Interviewer: What surface of Selenoprotein W does this antibody Fv cover?

Designer: A largely helical face, mixing charged and hydrophobic side chains. All the structures and binding effects here come from computation rather than measurement.

Interviewer: The target sequence is MQLCILIIINIVAYLRLKTELEDQFDDLKFEVEATRSVTGYFEVSVNGKLVHSKKGGDGYVDSPSKLEKIVKAVEAAQ

The starting design is VH: EVQLQQSGAELVKPGASVKLSCTASGFTYTNFQIHWVKQRPEKGLEWIGRIILARGQTKYDPKFQDKATITADTSSNTAYLQLSSLTSEDTAVYYCAGAYGLELDYWGQGTTLTVSS VL: DIQMTQSPASLSASVGETVTITCRASGNVNNILAWYQQKQGKSPQLLVYNANTLADGVPSRFSGSGSGTQYSLKINSLQPEDFGSYYCQHVYIYPRTFGGGTKLEIK

Predicted starting complex, target first:
Amino acid sequence: MQLCILIIINIVAYLRLKTELEDQFDDLKFEVEATRSVTGYFEVSVNGKLVHSKKGGDGYVDSPSKLEKIVKAVEAAQ
Amino acid sequence: EVQLQQSGAELVKPGASVKLSCTASGFTYTNFQIHWVKQRPEKGLEWIGRIILARGQTKYDPKFQDKATITADTSSNTAYLQLSSLTSEDTAVYYCAGAYGLELDYWGQGTTLTVSS
Amino acid sequence: DIQMTQSPASLSASVGETVTITCRASGNVNNILAWYQQKQGKSPQLLVYNANTLADGVPSRFSGSGSGTQYSLKINSLQPEDFGSYYCQHVYIYPRTFGGGTKLEIK
């Protein structure tokens, strides 16, 4: 199972999400691309499907509802 | 608002088993978890393990794997902590705590377990 | 396993003072660290998560800081309701472990 996370300068937000997902699922493969843009990306895809987009207005994954959306996508991909 | 109601105090003999319960209400997301935490005054707080209610998935601290079994009944939103082969070291207050993520946001009132001959 | 070493084990202070409690981790916990407050006779309550983010309703006189293996909780201008026990916990990897606790007593 592969998650692709595109981030800008917010390694803490990435490590938090990675930790939350590894807490609930085994054998996840994370591909991470850091950008140097000041526009602030945080784009989460599960097996190529975008499920969370800061550019799309989702912000960081900082609430139970946002985490559940990603958890459900991982469950569905298993 | 999430609320956790724990079962009442228990007095049990060494060698027996006990099953403590924690009933959750007011949660909305299916990744809601119940964690169990042991507290003895000289040891502080010790994390035992957790269950994801909707999935029944458990994780344990290895030092509790042979002592504790966590189960759930999703029809009653109740998690259980079963402790086996009780000794005086198991005398403690046991908390259940609720979480959607990593931190323990919601806490039950605690259940006092006394193991005494 | 990552062990948390919390200091001091106990601390006496007066209302209005500023105190600092520390936790050291035996390995990097990447700021995925929480602080809990437990008032006497009560259940613990979450104060801080992600090392430095206050939980909802927590007064701004509390602050968390640190990175890597060293973390601190600072309480500015202590109030009577702040006395009790404080625990750090890393939630980075399994098993999740608490520090030994700090009992904050009124002087």

Numbering runs sequentially along each chain. Binder residues carry VH or VL, and unlabelled residues are the target's.

VH Asn31, in CDR-H1, hydrogen-bonds to Glu68 through its backbone. If we make VH p.Asn31His, do we lose affinity?

Designer: No, we are predicted to gain it, and this becomes the baseline. Histidine keeps that bond, adds bonds to Gln24 and Glu68, and nestles against Pro64, Leu67 and Val71. It probably fills space that asparagine leaves empty.

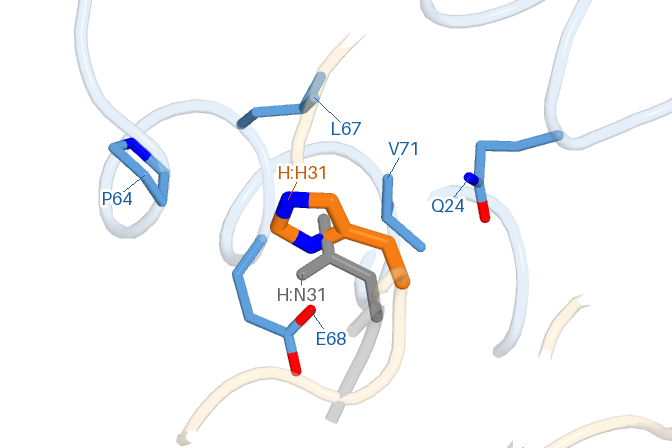
VH p.Asn31His beside Gln24, Leu67 and Glu68, with the old side chain gray, the new one orange and target residues blue. Each close-up shows one of several predicted models, with close polar atoms joined by dashes; some don't hold up in repeat predictions, and the text doesn't count them.

Interviewer: In CDR-H2, VH Ile52 rests on Gln24, while VH Arg55 bonds to Gln24 and pairs with Glu75. VL Arg96 pairs with Asp23. How do VH p.Ile52Asp, VH p.Arg55His and VL p.Arg96Lys affect the bound state?

Designer: It is destabilised in the model. VL Lys96 keeps the salt bridge, but VH Asp52 hardly reaches Gln24, and VH His55 offers only a hydrogen bond to Glu75. The looser hold on Gln24 may contribute.

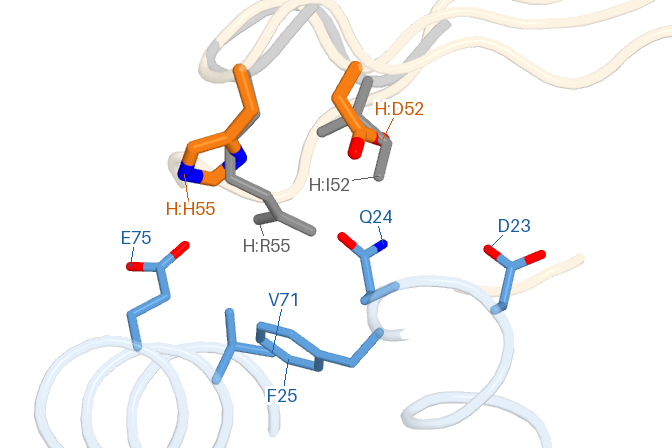
VH p.Arg55His and VH p.Ile52Asp near Gln24 and Glu75.

Interviewer: VH His31 sits between Gln24 and Glu68, and those arginines still pair with Glu75 and Asp23. Is a variant with VH p.His31Tyr, VH p.Arg55Glu and VL p.Arg96Lys a weaker or stronger partner?

Designer: Much weaker, the prediction suggests. VH Tyr31 shifts toward Lys72 and Glu75, losing its backbone bonds, and VH Glu55 puts a negative charge beside Glu75. Repulsion and a poorer fit are both plausible, since VL Lys96 again keeps its bridge.

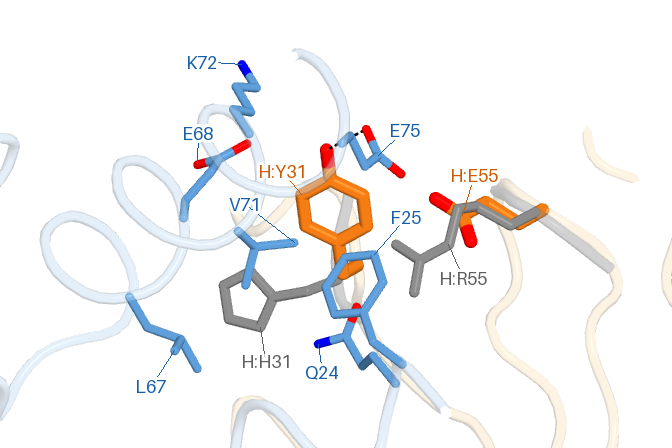
VH p.His31Tyr and VH p.Arg55Glu near Glu68, Lys72 and Glu75.

Interviewer: VH Thr30 bonds to Glu68, as does VH His31, while VH Gly101 in CDR-H3 only grazes Arg16, Glu20 and Asp23. Does binding rise after VH p.Thr30His, VH p.His31Ile and VH p.Gly101Thr?

Designer: Yes, computed binding rises, and all three enter the baseline. VH His30 extends to Lys72 and Glu75. VH Ile31 keeps the backbone bonds and packing, suiting the nonpolar Pro64, Leu67 and Val71. VH Thr101 bonds to Arg16 and touches Glu20 and Leu67. Fuller packing may explain the gain, though no single change can be credited.

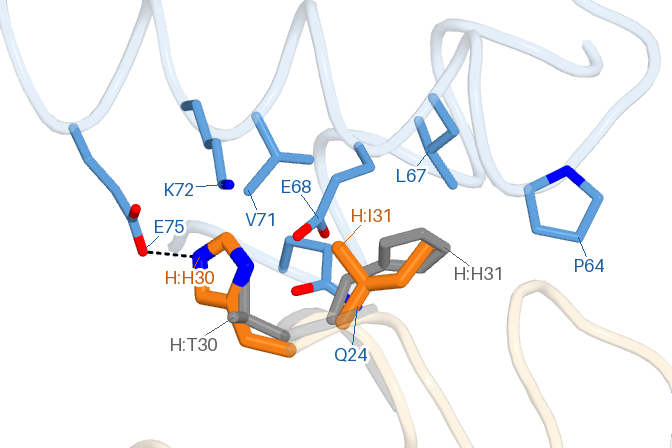
VH p.His31Ile and VH p.Thr30His against Leu67, Glu68 and Val71.

Interviewer: VH Ile31 now occupies that patch, VH Gln33 bonds to Asp23, and VL Asn52 has no lasting contact. Are VH p.Ile31Arg, VH p.Gln33Leu and VL p.Asn52Asp likely to make the binder stickier?

Designer: No, it is predicted to be less sticky. VH Arg31 forms a salt bridge with Glu68, but the backbone bonds to Glu68 from VH positions 30 and 31 disappear. VH Leu33 cannot bond to Asp23, and VL Asp52 stays clear. The new bridge apparently cannot repay those losses.

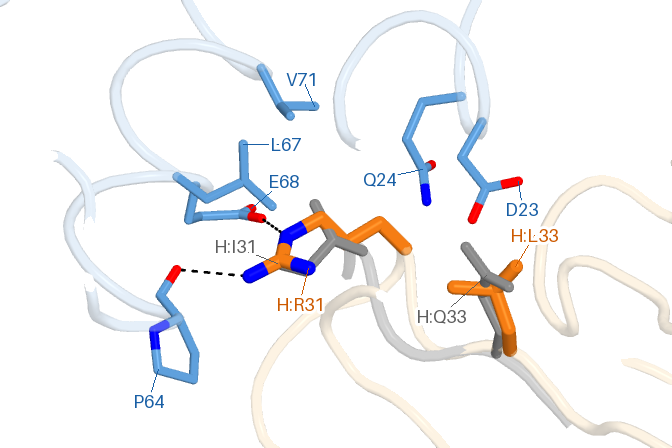
VH p.Ile31Arg and VH p.Gln33Leu near Asp23 and Glu68.

Interviewer: VH Leu102 lies across Arg16, Thr19, Glu20 and Asp23. VL Asn50 bonds to Arg16, and VL Val91 brushes Thr19. With VH p.Leu102Tyr, VL p.Asn50Gln and VL p.Val91Leu, do we lose affinity?

Designer: Yes, predicted affinity falls sharply. VH Tyr102 touches only Thr19 and Glu20, and VL Leu91 makes no stable contact. Arg16 loses its hydrogen bonds to VL position 50 and VH Thr101, and its salt bridge to VH Glu103. The bulkier side chains may disrupt that network.

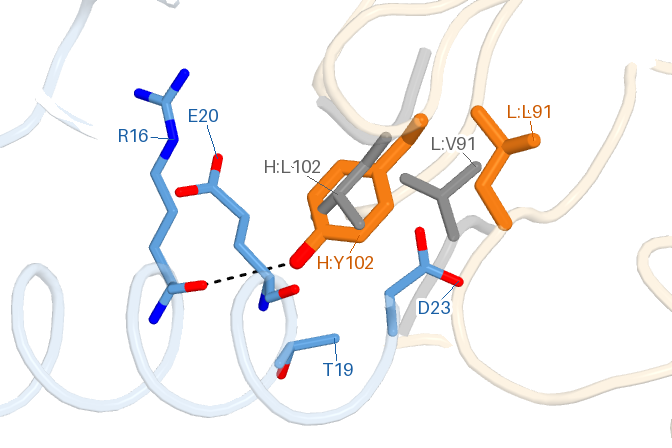
VH p.Leu102Tyr and VL p.Val91Leu near Arg16, Thr19 and Glu20.

Interviewer: VH His30 spans Glu68 to Glu75, VH Ile31 fills its patch, and VH Gln33 holds Asp23. What do VH p.His30Thr, VH p.Ile31Arg and VH p.Gln33Leu do to the bound state?

Designer: The modelled complex is destabilised. VH Thr30 still bonds to Glu68, but VH Arg31 touches only Gln24, and the bond from VH position 33 to Asp23 goes. Vacating the nonpolar patch is a likely cost.

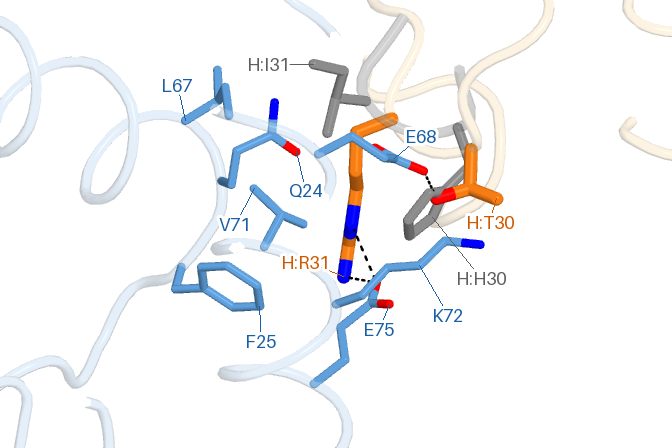
VH p.Ile31Arg and VH p.His30Thr near Gln24, Glu68 and Val71.

Interviewer: VH Gln57, in CDR-H2, just skims Gln24. Is the VH p.Gln57Lys variant a weaker or stronger partner?

Designer: Apparently neither, as predicted, so the baseline stands. Lysine bonds to the Gln24 backbone and pairs with Asp26. An exposed salt bridge may earn little more than it costs to displace water.

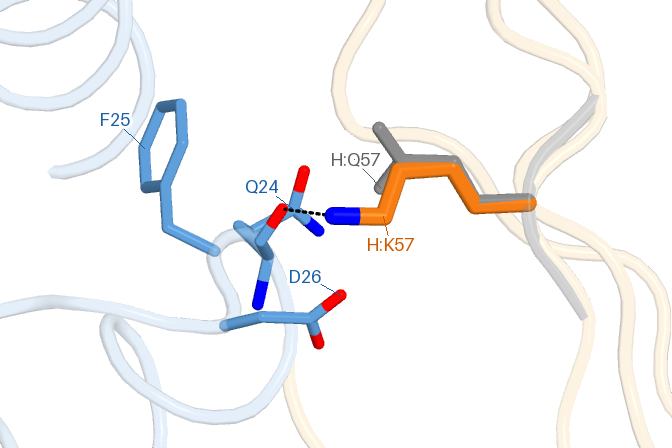
VH p.Gln57Lys beside Gln24 and Asp26.

Interviewer: VH Gln33 and VL Tyr94 both bond to Asp23, and VH Gln57 remains near Gln24. Does binding rise after VH p.Gln33Arg, VH p.Gln57Leu and VL p.Tyr94Lys?

Designer: No, computed binding stays about flat, and none is kept. VH Arg33 pairs with Glu20 and Asp23, VL Lys94 pairs with Asp23, and VH Leu57 contributes little contact. VH Thr101 loses Arg16 and Leu67, so gains and losses may cancel.

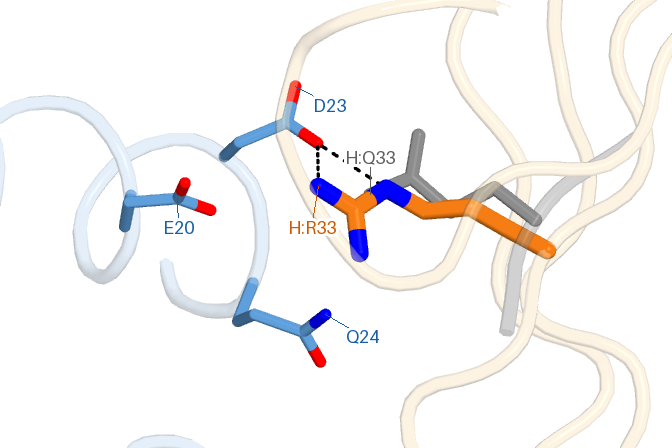
VH p.Gln33Arg near Glu20 and Asp23.

Interviewer: VH Tyr29 covers Pro64, Ser65 and Glu68, VH Gln33 holds Asp23, and VH Thr101 meets Arg16, Glu20 and Leu67. Would VH p.Tyr29Ser, VH p.Gln33Arg and VH p.Thr101His make the binder stickier?

Designer: No, we expect it to be less sticky. VH Ser29 bonds to Glu68 but surrenders the ring's packing. VH Arg33 pairs with Asp23, while VH His101 bonds to Glu20 and leaves Arg16 and Leu67. Lost packing may outweigh the new polar contacts.

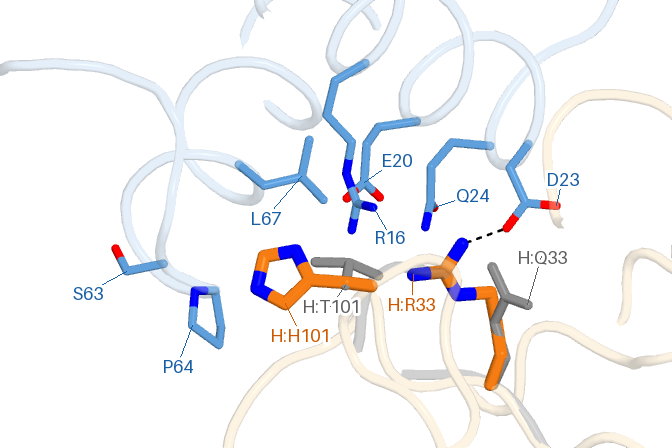
VH p.Thr101His and VH p.Gln33Arg near Arg16, Glu20 and Asp23.

Interviewer: VH Ile52 leans on Gln24, VL Ile32 on Thr19, and VL Tyr94 bonds to Asp23. If we make VH p.Ile52His, VL p.Ile32Trp and VL p.Tyr94Lys, do we lose affinity?

Designer: Yes, predicted affinity falls. VH His52 still meets Gln24, VL Trp32 spreads over Leu15, Arg16 and Thr19, and VL Lys94 pairs with Asp23. However, VH Gln33 loses Asp23, and VH Thr101 loses Arg16 and Leu67. The larger residues may unsettle their neighbours.

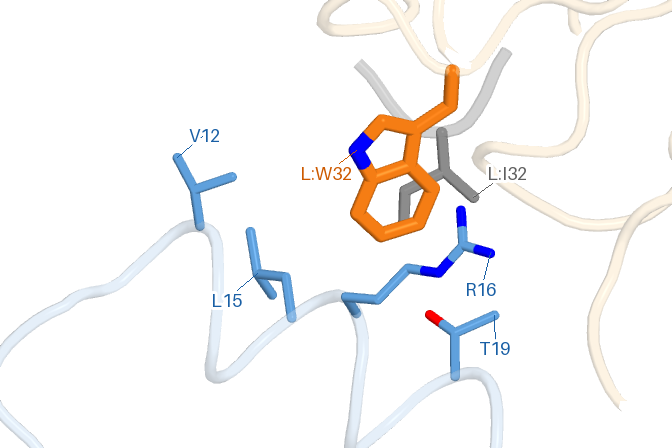
VL p.Ile32Trp against Leu15, Arg16 and Thr19.

Interviewer: VH His30 and VH Ile31 both grip Glu68, while VH Ala54 has no regular contact. How would you characterise the impact of VH p.His30Thr, VH p.Ile31Arg and VH p.Ala54Ser?

Designer: The bound state is computed to be less stable. VH Thr30 scarcely meets Glu68, and VH Ser54 adds no contact. VH Arg31 pairs with Glu75 but abandons Pro64, Leu67 and its backbone bonds. Arginine again seems a poor fit there.

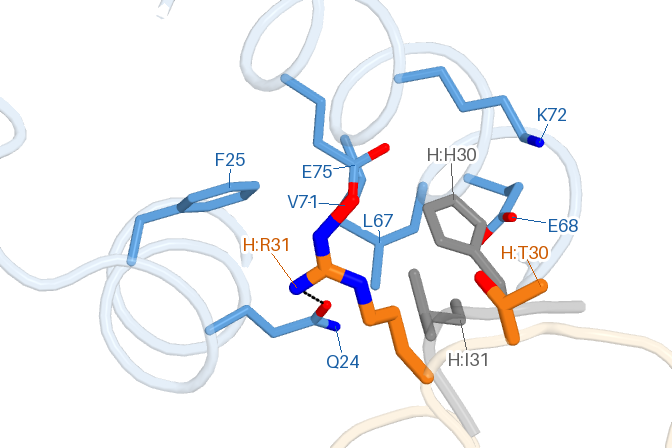
VH p.Ile31Arg and VH p.His30Thr near Glu68, Val71 and Glu75.

Interviewer: VH His30 reaches Glu75, VH Ile31 meets Leu67 and Val71, and VL Ile32 touches Thr19. Is a variant with VH p.His30Thr, VH p.Ile31Gln and VL p.Ile32Phe weaker or stronger?

Designer: Weaker, it appears from the prediction. VH Thr30 holds Glu68, and VL Phe32 adds Leu15 and Arg16. VH Gln31 bonds to the Pro64 backbone but lets go of Leu67 and Val71, which may be the larger effect.

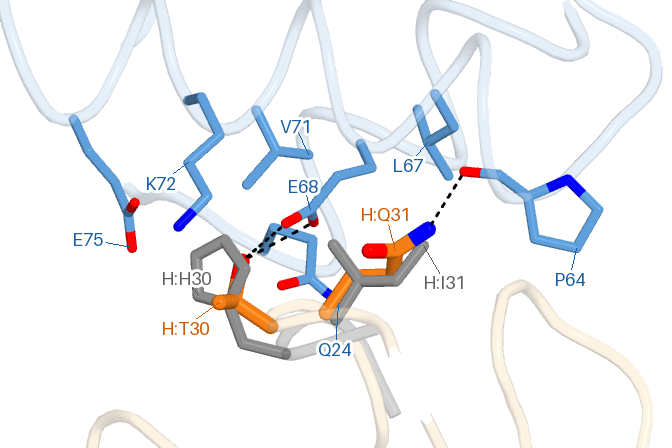
VH p.Ile31Gln and VH p.His30Thr near Pro64, Leu67 and Val71.

Interviewer: VH Arg50 pairs with Asp23, VH Ile52 contacts Gln24, and VH Leu102 lies along the Arg16 helix. Does binding rise after VH p.Arg50Glu, VH p.Ile52Leu and VH p.Leu102Tyr?

Designer: No, modelled binding drops steeply. VH Leu52 keeps its contact, but VH Glu50 faces Asp23 with the same charge. VH Tyr102 loses Thr19 and Asp23, and VH Glu103 ends up near Glu20. Repulsion probably compounds poorer packing.

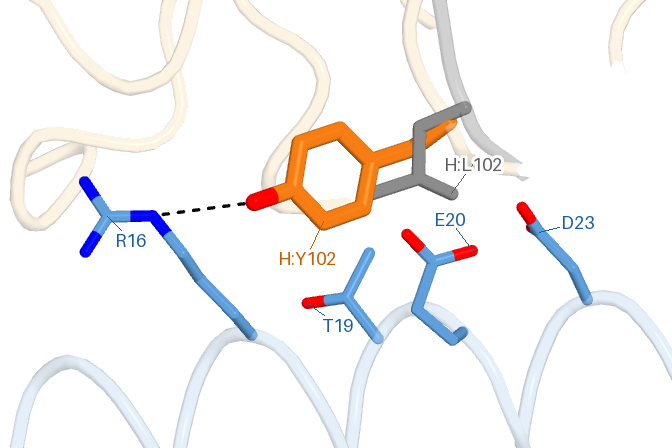
VH p.Leu102Tyr beside Arg16, Thr19 and Glu20.

Interviewer: VL Asn30, in CDR-L1, touches Leu15. Is VL p.Asn30Trp likely to make the binder stickier?

Designer: No, predicted binding is roughly unchanged, and the baseline stays. Tryptophan also rests on Leu15 without reaching another residue, so its extra hydrophobic surface may go unused.

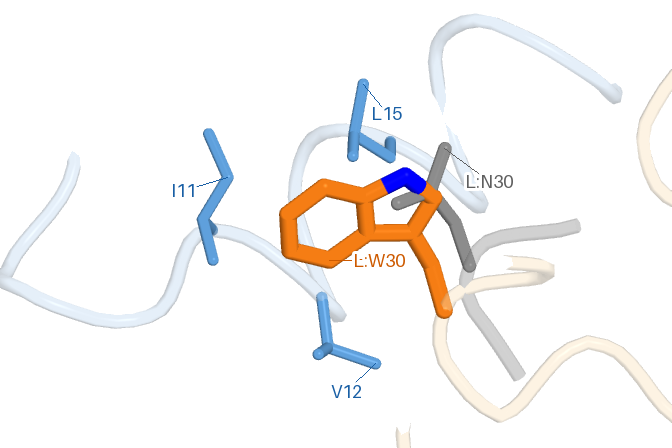
VL p.Asn30Trp near Ile11, Val12 and Leu15.

Interviewer: VH His30 contacts Glu68, Lys72 and Glu75, VH Gln57 skims Gln24, and VL Asn30 meets Leu15. If we combine VH p.His30Thr, VH p.Gln57Lys and VL p.Asn30Trp, do we lose affinity?

Designer: No, we gain predicted affinity, and this becomes the baseline. VH Thr30 holds Glu68. VH Lys57 bonds to the Asp23 backbone and pairs with Asp26 in place of VH Lys59, while VL Trp30 now reaches Ile11 too. Those two changes are each neutral alone, and the contacts don't settle why the trio helps. Earlier VH Thr30 variants on this baseline also replace VH Ile31, which may explain their losses.

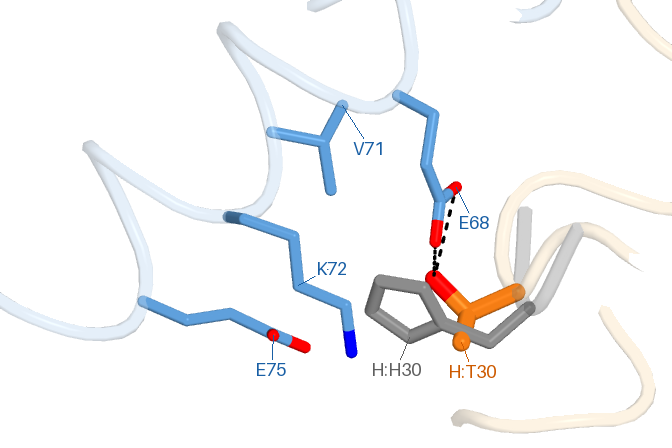
VH p.His30Thr beside Glu68, Lys72 and Glu75.

Interviewer: Which design is best overall?

Designer: That one, predicted to be far better than the start. It carries VH p.Asn31Ile, VH p.Gln57Lys, VH p.Gly101Thr and VL p.Asn30Trp.

Its sequence is VH: EVQLQQSGAELVKPGASVKLSCTASGFTYTIFQIHWVKQRPEKGLEWIGRIILARGKTKYDPKFQDKATITADTSSNTAYLQLSSLTSEDTAVYYCAGAYTLELDYWGQGTTLTVSS VL: DIQMTQSPASLSASVGETVTITCRASGNVWNILAWYQQKQGKSPQLLVYNANTLADGVPSRFSGSGSGTQYSLKINSLQPEDFGSYYCQHVYIYPRTFGGGTKLEIK

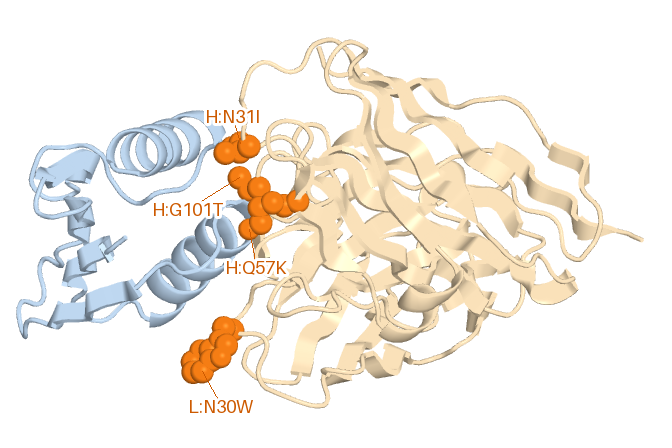
The final complex, with the target pale blue, the binder pale orange and side chains differing from the start as orange spheres.

Interviewer: What does this target want from a binder?

Designer: The predictions favor a side chain at VH position 31, such as isoleucine, that packs against Pro64, Leu67 and Val71 while its backbone bonds to Gln24 and Glu68. VH Tyr29 and VH Thr30 support it. They favor positive partners for the acids: VH Arg50 and VL Arg96 for Asp23, VH Arg55 for Glu75, and VH Lys57 for Asp26. Arg16 suits the polar VH Thr101 and VL Asn50 and the acidic VH Glu103, with VH Leu102 packed alongside. VL Trp30 covers Ile11 and Leu15.

Although the evidence comes from combined changes, the predictions argue against acids at VH positions 50 and 55, tyrosine at VH 102, and arginine, glutamine or tyrosine at VH 31. Extra salt bridges alone do not reliably improve predicted binding.